# Fitting a minibinder to a tannase-family hydrolase

A phenylalanine on one of the target's strands sits where a helix and a strand of the binder meet, with side chains from both gathered around its ring. The target is a tannase/feruloyl esterase family alpha/beta hydrolase, and its partner is a 71-residue minibinder. All structures and binding outcomes here are computed, with nothing measured in an assay.

Target sequence: MVRFKSRDPLFSRPYVDVDEWRDQPVRHRYVHGGFEGTECRFSFYFPPPEHYEGRFFQPLMAVTGIETAATMPAMHGFMIPDTIPFAFESGGYLVESNQGSTTMFPPEDRTIIYRASAAVASFSRVMAAEMYGDHRPYGYIYGGSGGAYKTIACFENCPGVWDGAVPFVMGTPMSCLTTSR

Starting binder: GEDEVVAALEYKGRAYLLVRDADDPNRYRVVPAPAEDAPEVPGVDRHGYDLLKAFVKAYGGYELEVYLRER

Modelled complex:
Amino acid sequence: MVRFKSRDPLFSRPYVDVDEWRDQPVRHRYVHGGFEGTECRFSFYFPPPEHYEGRFFQPLMAVTGIETAATMPAMHGFMIPDTIPFAFESGGYLVESNQGSTTMFPPEDRTIIYRASAAVASFSRVMAAEMYGDHRPYGYIYGGSGGAYKTIACFENCPGVWDGAVPFVMGTPMSCLTTSR
Amino acid sequence: GEDEVVAALEYKGRAYLLVRDADDPNRYRVVPAPAEDAPEVPGVDRHGYDLLKAFVKAYGGYELEVYLRER
């Protein structure tokens, strides 16, 4: 039995309040929950085992408060690539969270955004191990615009949680060019 | 040093290259190129290739900055 060991005392008591199979947009196991004593909520979208290749994708939006954006087409596109089919075609499960807030406004303590995101990712690994057998998924966090800032903050402040980060460069009117110097 | 192409993928008639930064081995760029210019590169890191494949499908008109950590 895999146990959840939290690196953050605030996000140490995960709970699951939905765990069911769904058929839309493609067949997946949906898991919803949160962390007791916090506003943090999450959704995990797990493919059937035959589609799984041992990775996960965690989009970060510019706004907080939504852990179900994967089923809201208006939120897809260049700011988050997107949907459950995207993650599944890429051999992974999808991880979403509201980034620690139940509203569209960020928490006053901005560290909550990356702390909640890290705890959500870590707990998803516990559930992935229970579903697919013991392993360590490769984790990828990504986002555009304000989500790109959060992606960098998560990756730099939470070593060991994610294996890759894809912040979308939003610096020019003509394209999303790399702005690293 | 020199930047190095470490993976390539063709998608919708266009090549996409994963290019490693010569000065920062954890930093990569996904850059588009014409398909006829794409080198044949055996993937040097399967997870890097799979990341390229996933994000090219979603953002295959943009140059992306990518960070990978050693496993």

That phenylalanine is target Phe168. Substitutions always refer to the binder, and each variant is compared with the parent sequence, the best design so far.

## The binder's fourth strand

Is p.Leu68Asn at least as good as the parent sequence?

Prediction: No, it falls short. Binder Leu68 only grazes target Asp163 and Gly164, yet with asparagine the binder cannot be placed reliably. Asparagine's low preference for strands may contribute.

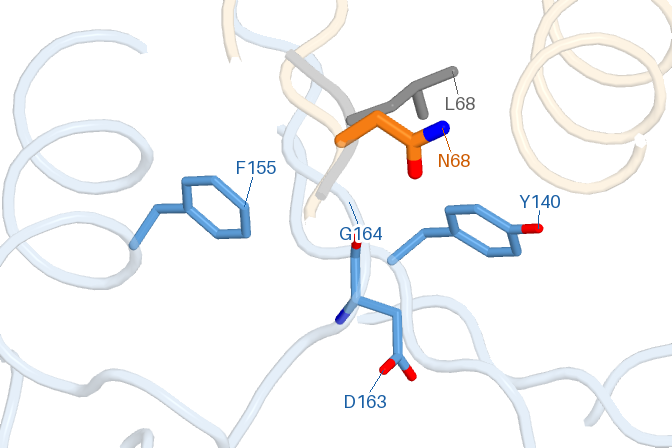
The p.Leu68Asn site, with the old side chain gray, the new one orange, and target Tyr140, Phe155, Asp163 and Gly164 blue. Only one of the repeated predictions is pictured each time, with dashes for its possible hydrogen bonds; some don't hold up in repeat predictions, and the text doesn't count them.

Does p.Val66Arg loosen the binder's hold?

Prediction: Yes, the hold is reduced. Binder Val66 rests against target Val166, while the arginine variant has no dependable placement. A long, charged side chain probably suits this nonpolar spot poorly.

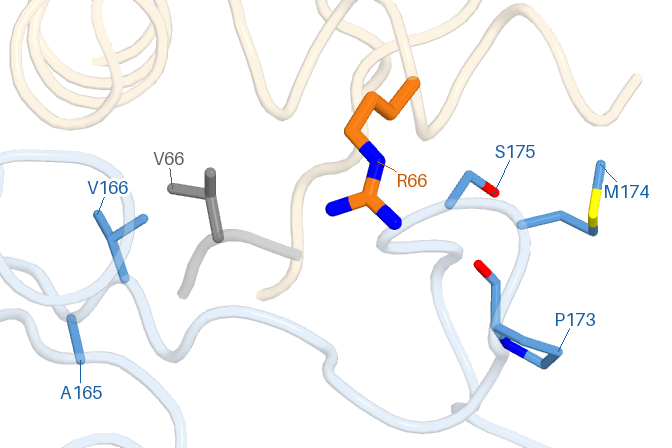
The p.Val66Arg variant laid onto the parent's pose, near target Ala165, Val166 and Met174.

What does p.Glu63His/p.Leu64Gly/p.Tyr67Val do to binding?

Prediction: It weakens binding. Binder Glu63 has no steady partner, but Leu64 meets target Val166 and Phe168, and binder Tyr67 lies against target Phe155 and Pro167 while hydrogen bonding to Ala165, backbone to backbone. The variant's position is uncertain. Lost nonpolar surface is a plausible cause, though no single substitution can be blamed.

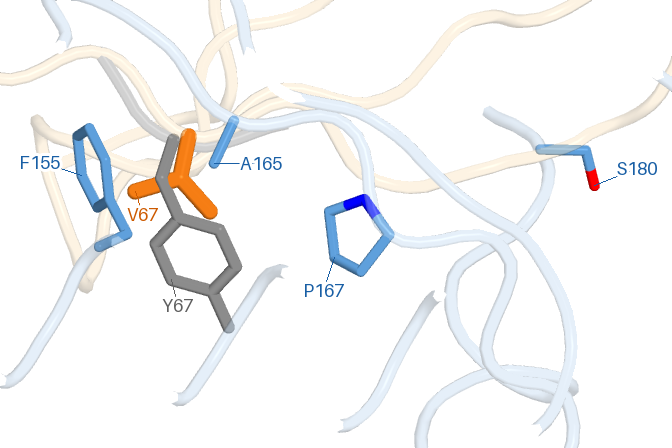
The p.Tyr67Val substitution beside target Phe155, Ala165 and Pro167.

Does p.Glu65Asp measure up to the parent sequence?

Prediction: Yes, it roughly matches it. Binder Glu65 only brushes target Ala165, Val166 and Pro167, so shortening it may cost little. The variant's placement is doubtful, however, and the parent stays.

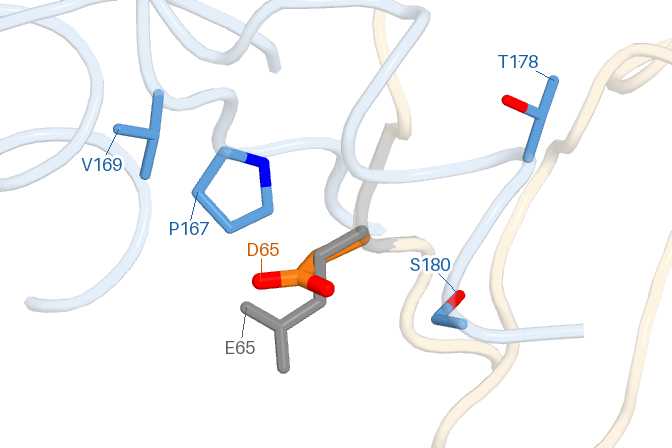
The p.Glu65Asp substitution near target Pro167 and Val169.

Does p.Arg29His/p.Glu65Thr/p.Leu68Ile reduce the hold?

Prediction: No, the hold is about the same. Binder position 29 has no steady target contact either way, and Thr65 keeps glutamate's light contacts. Binder Ile68 skims target Asp163 and Gly164 as leucine does, along with Phe155. Threonine and isoleucine both suit strands, which may explain the tolerance. These substitutions are not kept.

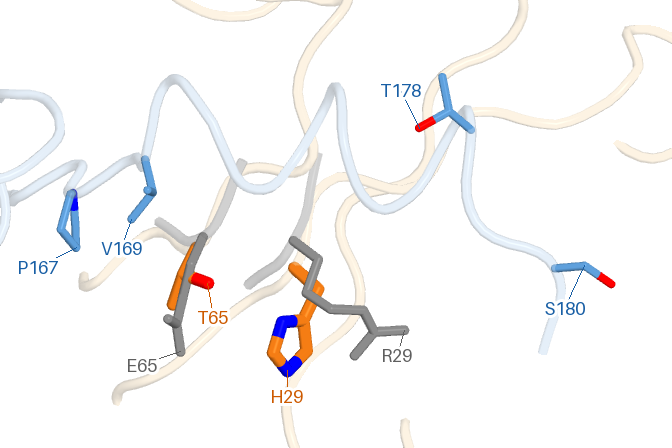
The p.Glu65Thr and p.Arg29His substitutions, with target Pro167 and Val169.

How does p.Leu68Tyr affect binding?

Prediction: Binding weakens. Leucine's glancing contact with target Asp163 and Gly164 gives way to an uncertain complex. With isoleucine tolerated and both asparagine and tyrosine disfavored, this position seems to prefer a medium-sized aliphatic side chain.

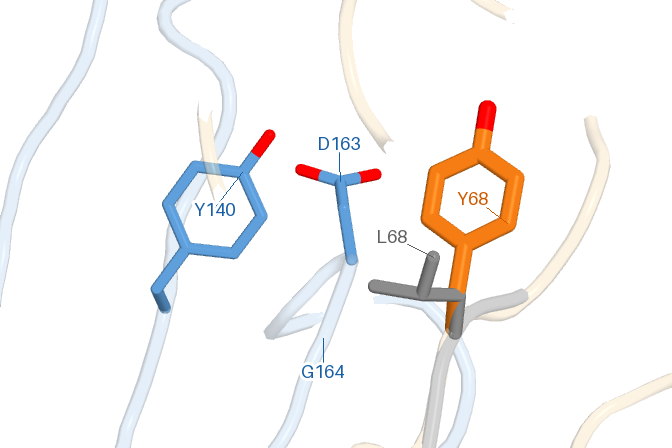
The p.Leu68Tyr substitution beside target Tyr140, Asp163 and Gly164.

## The helix and its turn into the strand

Does p.Ala54Glu clear the bar set by the parent sequence?

Prediction: No, it falls below it. Binder Ala54 tucks against target Phe57 and Phe86, and no reliable arrangement emerges with glutamate. These rings probably offer too little room and no compensation for burying a charge.

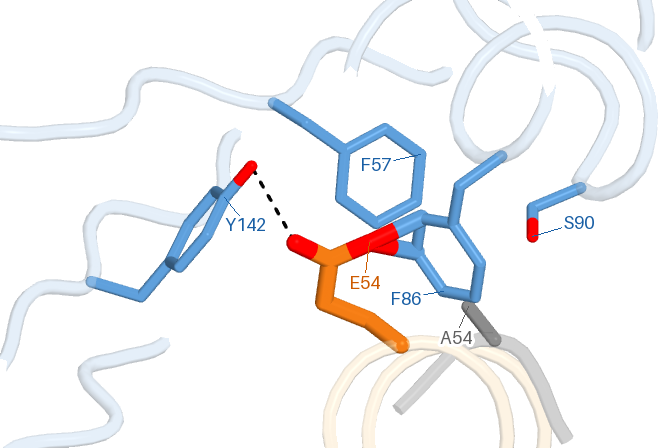
The p.Ala54Glu substitution among target Phe57, Phe86, Ser90 and Tyr142.

Does p.Tyr62Leu weaken the grip?

Prediction: No, the grip is essentially unaffected. Binder Tyr62, in the loop before the strand, has no consistent target contact at this stage, and leucine only grazes target Val169. Tyrosine stays.

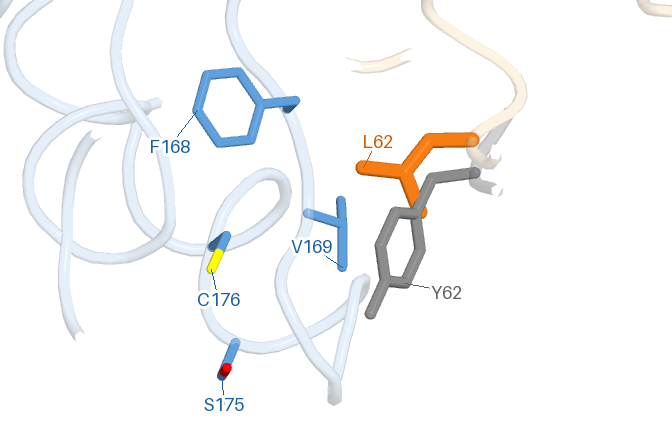
The p.Tyr62Leu substitution near target Phe168 and Val169.

What does p.His47Glu do to binding?

Prediction: It strengthens binding. On the binder's helix, His47 leans on target Tyr138 and Tyr140, which glutamate touches only lightly. Its negative charge may suit nearby target Arg55.

Elsewhere, binder Glu63 gains a backbone hydrogen bond with target Val169, and binder Tyr59 and Arg69 settle against target Phe86 and Asp163, respectively. Binder Ala54 leaves target Phe57, and Tyr59 leaves target Pro81. Glu47 joins the parent sequence.

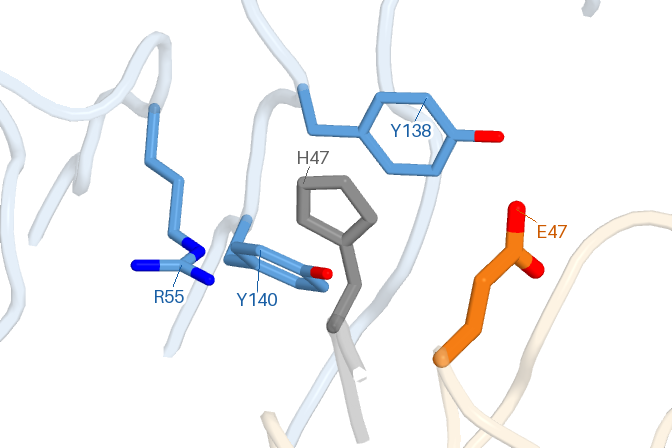
The p.His47Glu substitution beside target Arg55, Tyr138 and Tyr140.

Can p.Glu47Phe/p.Glu63Pro/p.Tyr67Arg equal this parent sequence?

Prediction: No, it falls far short. There is no trustworthy pose, and each change is suspect. Phenylalanine removes the new negative charge, proline lacks the amide hydrogen that pairing with target Val169 may need, and arginine replaces the ring lying on target Phe155 and Pro167.

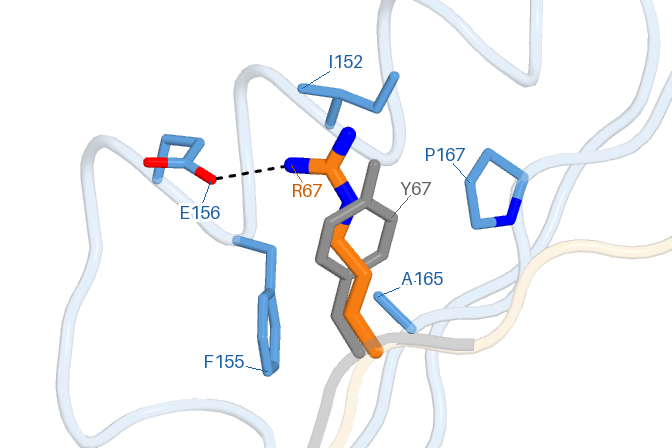
The p.Tyr67Arg substitution near target Phe155, Glu156, Ala165 and Pro167.

Does p.Tyr59Phe/p.Tyr62Phe/p.Glu63Pro lessen the hold?

Prediction: Yes, the hold is reduced. In the parent, binder Tyr59 nestles among target Ile80, Phe86, Tyr142 and Phe168, and binder Tyr62 now also meets Phe168. The variant's contacts are unresolved. Proline may again disrupt pairing with target Val169, but its effect cannot be separated from that of the missing tyrosine hydroxyls.

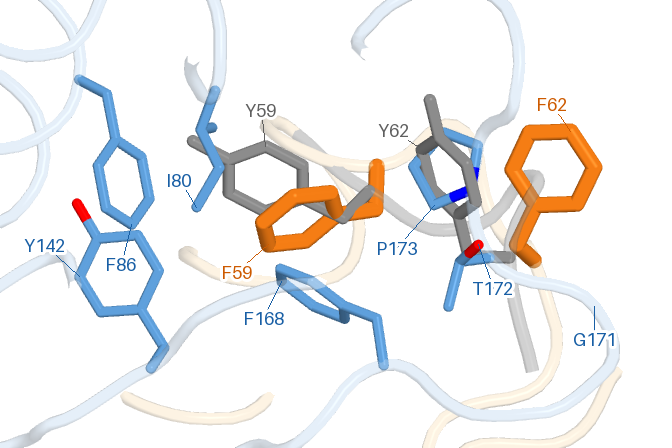
The p.Tyr59Phe and p.Tyr62Phe substitutions, with target Ile80, Phe86, Tyr142 and Phe168.

What happens to binding with p.Asp21Ser/p.Ala58Trp/p.Val66Met?

Prediction: It becomes much stronger. Binder Ala58 reaches only target Phe86, whereas tryptophan spreads across Asp82, Pro85, Phe86 and Glu89. Binder Met66 preserves the nonpolar contact with target Val166, and loop position 21 has no steady contact before or after.

Binder Leu51 also gains target Phe57, and binder Tyr59 meets target Pro81 and hydrogen bonds to its backbone, while binder Leu64 loses target Val166. The broad tryptophan ring is the likeliest contributor, but no variant isolates it. All three substitutions carry forward.

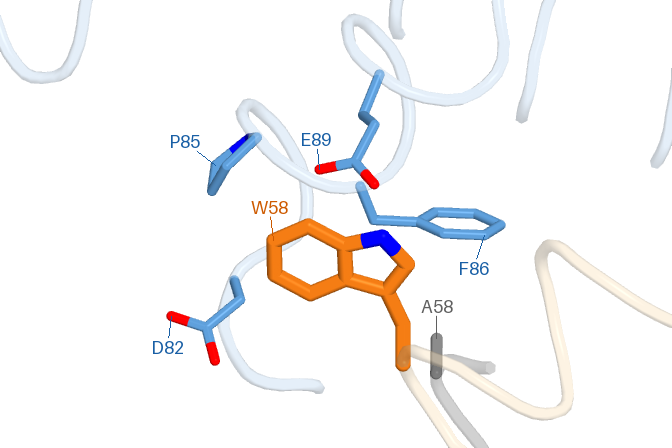
The p.Ala58Trp substitution beside target Asp82, Pro85, Phe86 and Glu89.

## The binder's tail and third strand

Is p.Arg69Met a match for the parent sequence?

Prediction: No, it is far worse. Binder Arg69 lies against target Phe155, hydrogen bonds to that residue's backbone, and pairs its own backbone with target Asp163. Methionine instead contacts target Phe155, Ala165 and Pro167, and the backbone pairing moves to Ala165. The binder shifts, and its Tyr59 loses target Tyr142. Arginine's hydrogen bonds may therefore keep the strand in register.

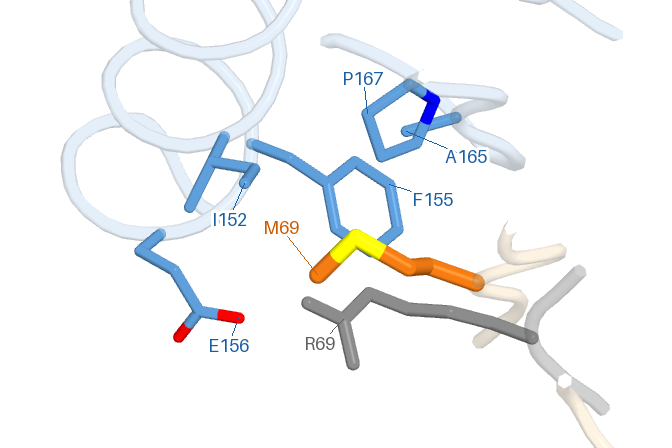
The p.Arg69Met site, with the old binder laid onto the new pose, near target Phe155, Ala165 and Pro167.

Does p.Pro32Glu loosen the hold?

Prediction: No, the hold becomes firmer. Neither residue at this third-strand position steadily touches the target, although binder Arg69 gains a hydrogen bond to the backbone of target Trp162. Local contacts do not explain the gain. Glu32 is kept.

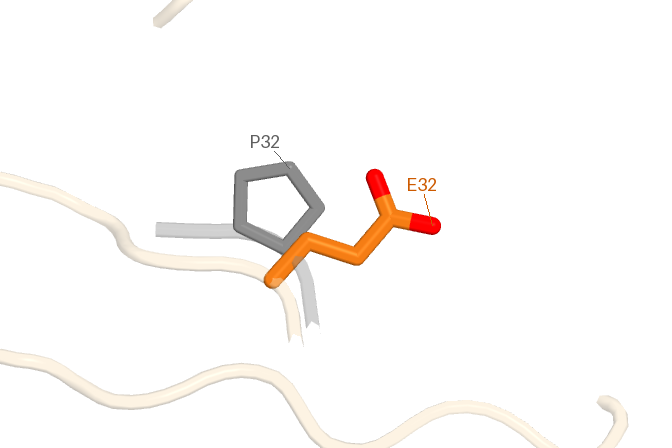
The p.Pro32Glu substitution, with no target residue close enough to draw.

## Along the helix

What does p.Tyr59Ile do to binding?

Prediction: It weakens binding greatly. Isoleucine retains target Phe168 but gives up Ile80, Phe86, Tyr142 and the hydrogen bond to Pro81. Binder Trp58 picks up a bond to that backbone while slipping off target Asp82 and Pro85, and new packing by binder Asp50 and Ala54 does not compensate. The short, branched side chain probably cannot span this pocket.

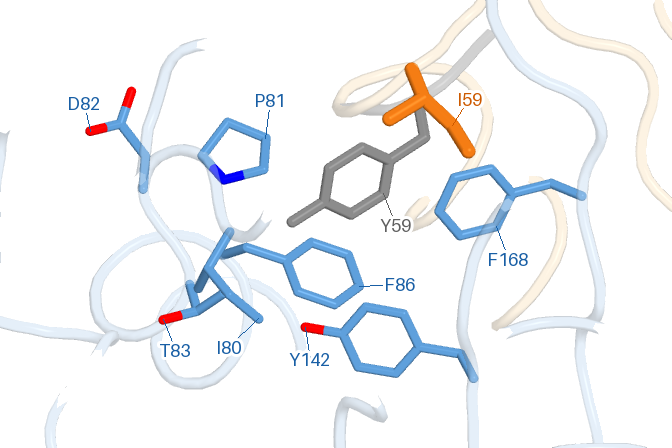
The p.Tyr59Ile substitution among target Ile80, Pro81, Phe86, Tyr142 and Phe168.

Is p.Gly48Lys at least as good as the parent sequence?

Prediction: Yes, and it surpasses it. Neither glycine nor lysine makes steady target contact, so the benefit may come from stabilizing the helix, where flexible glycine is usually unfavorable.

Binder Glu47 settles onto target Tyr138, while binder Trp58 and Arg71 gain hydrogen bonds to target Glu89 and the Arg136 backbone, respectively. Binder Leu51 and Lys57 lose packing against target Phe57 and Glu89, and the bond to target Trp162 disappears. Lys48 is kept.

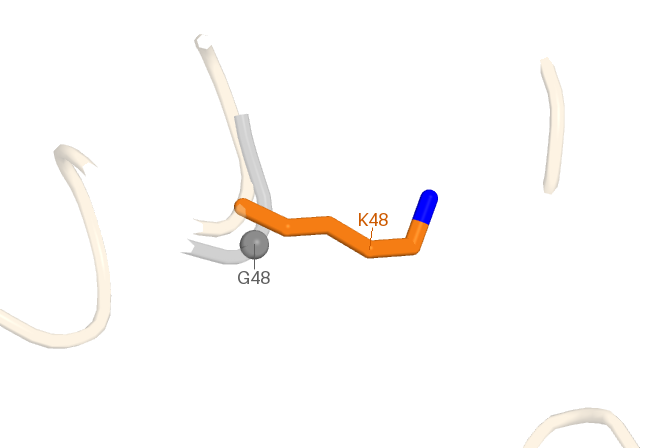
The p.Gly48Lys substitution, with no target residue close enough to draw.

## The whole interface

The best design carries p.Asp21Ser/p.Pro32Glu/p.His47Glu/p.Gly48Lys/p.Ala58Trp/p.Val66Met. It is predicted to bind far better than the starting binder, with a confidently modelled interface.

Final binder: GEDEVVAALEYKGRAYLLVRSADDPNRYRVVEAPAEDAPEVPGVDREKYDLLKAFVKWYGGYELEMYLRER

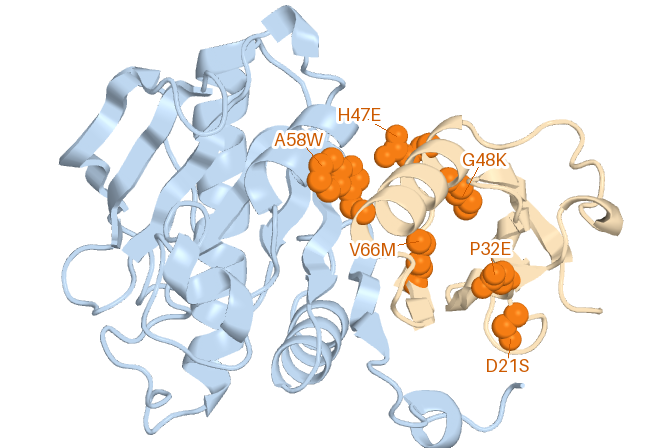
The final complex, with the target pale blue, the binder pale orange, and side chains that differ from the start as orange spheres.

The predictions favor a helix with an aromatic face. Binder Phe55 and Tyr59 cover the patch around target Phe86, Tyr142 and Phe168, and Trp58 extends the contact toward target Pro85. Complementary charges flank this core, with binder Glu47 and Asp50 forming salt bridges to target Arg55, and binder Lys57 to target Glu89.

They also favor a strand and tail whose backbone pairs with the target from Asp163 to Val169. On the binder, that goes with nonpolar side chains at 64 and 66, tyrosine at 67, leucine or isoleucine at 68, and arginine at 69, although 64 and 67 are tested only in combinations. Away from direct contact, Glu32 and Lys48 are preferred.

The changes they disfavor are charge at binder positions 54 or 66, isoleucine in place of Tyr59, methionine in place of Arg69, and probably proline at 63, where the backbone itself forms part of the interface.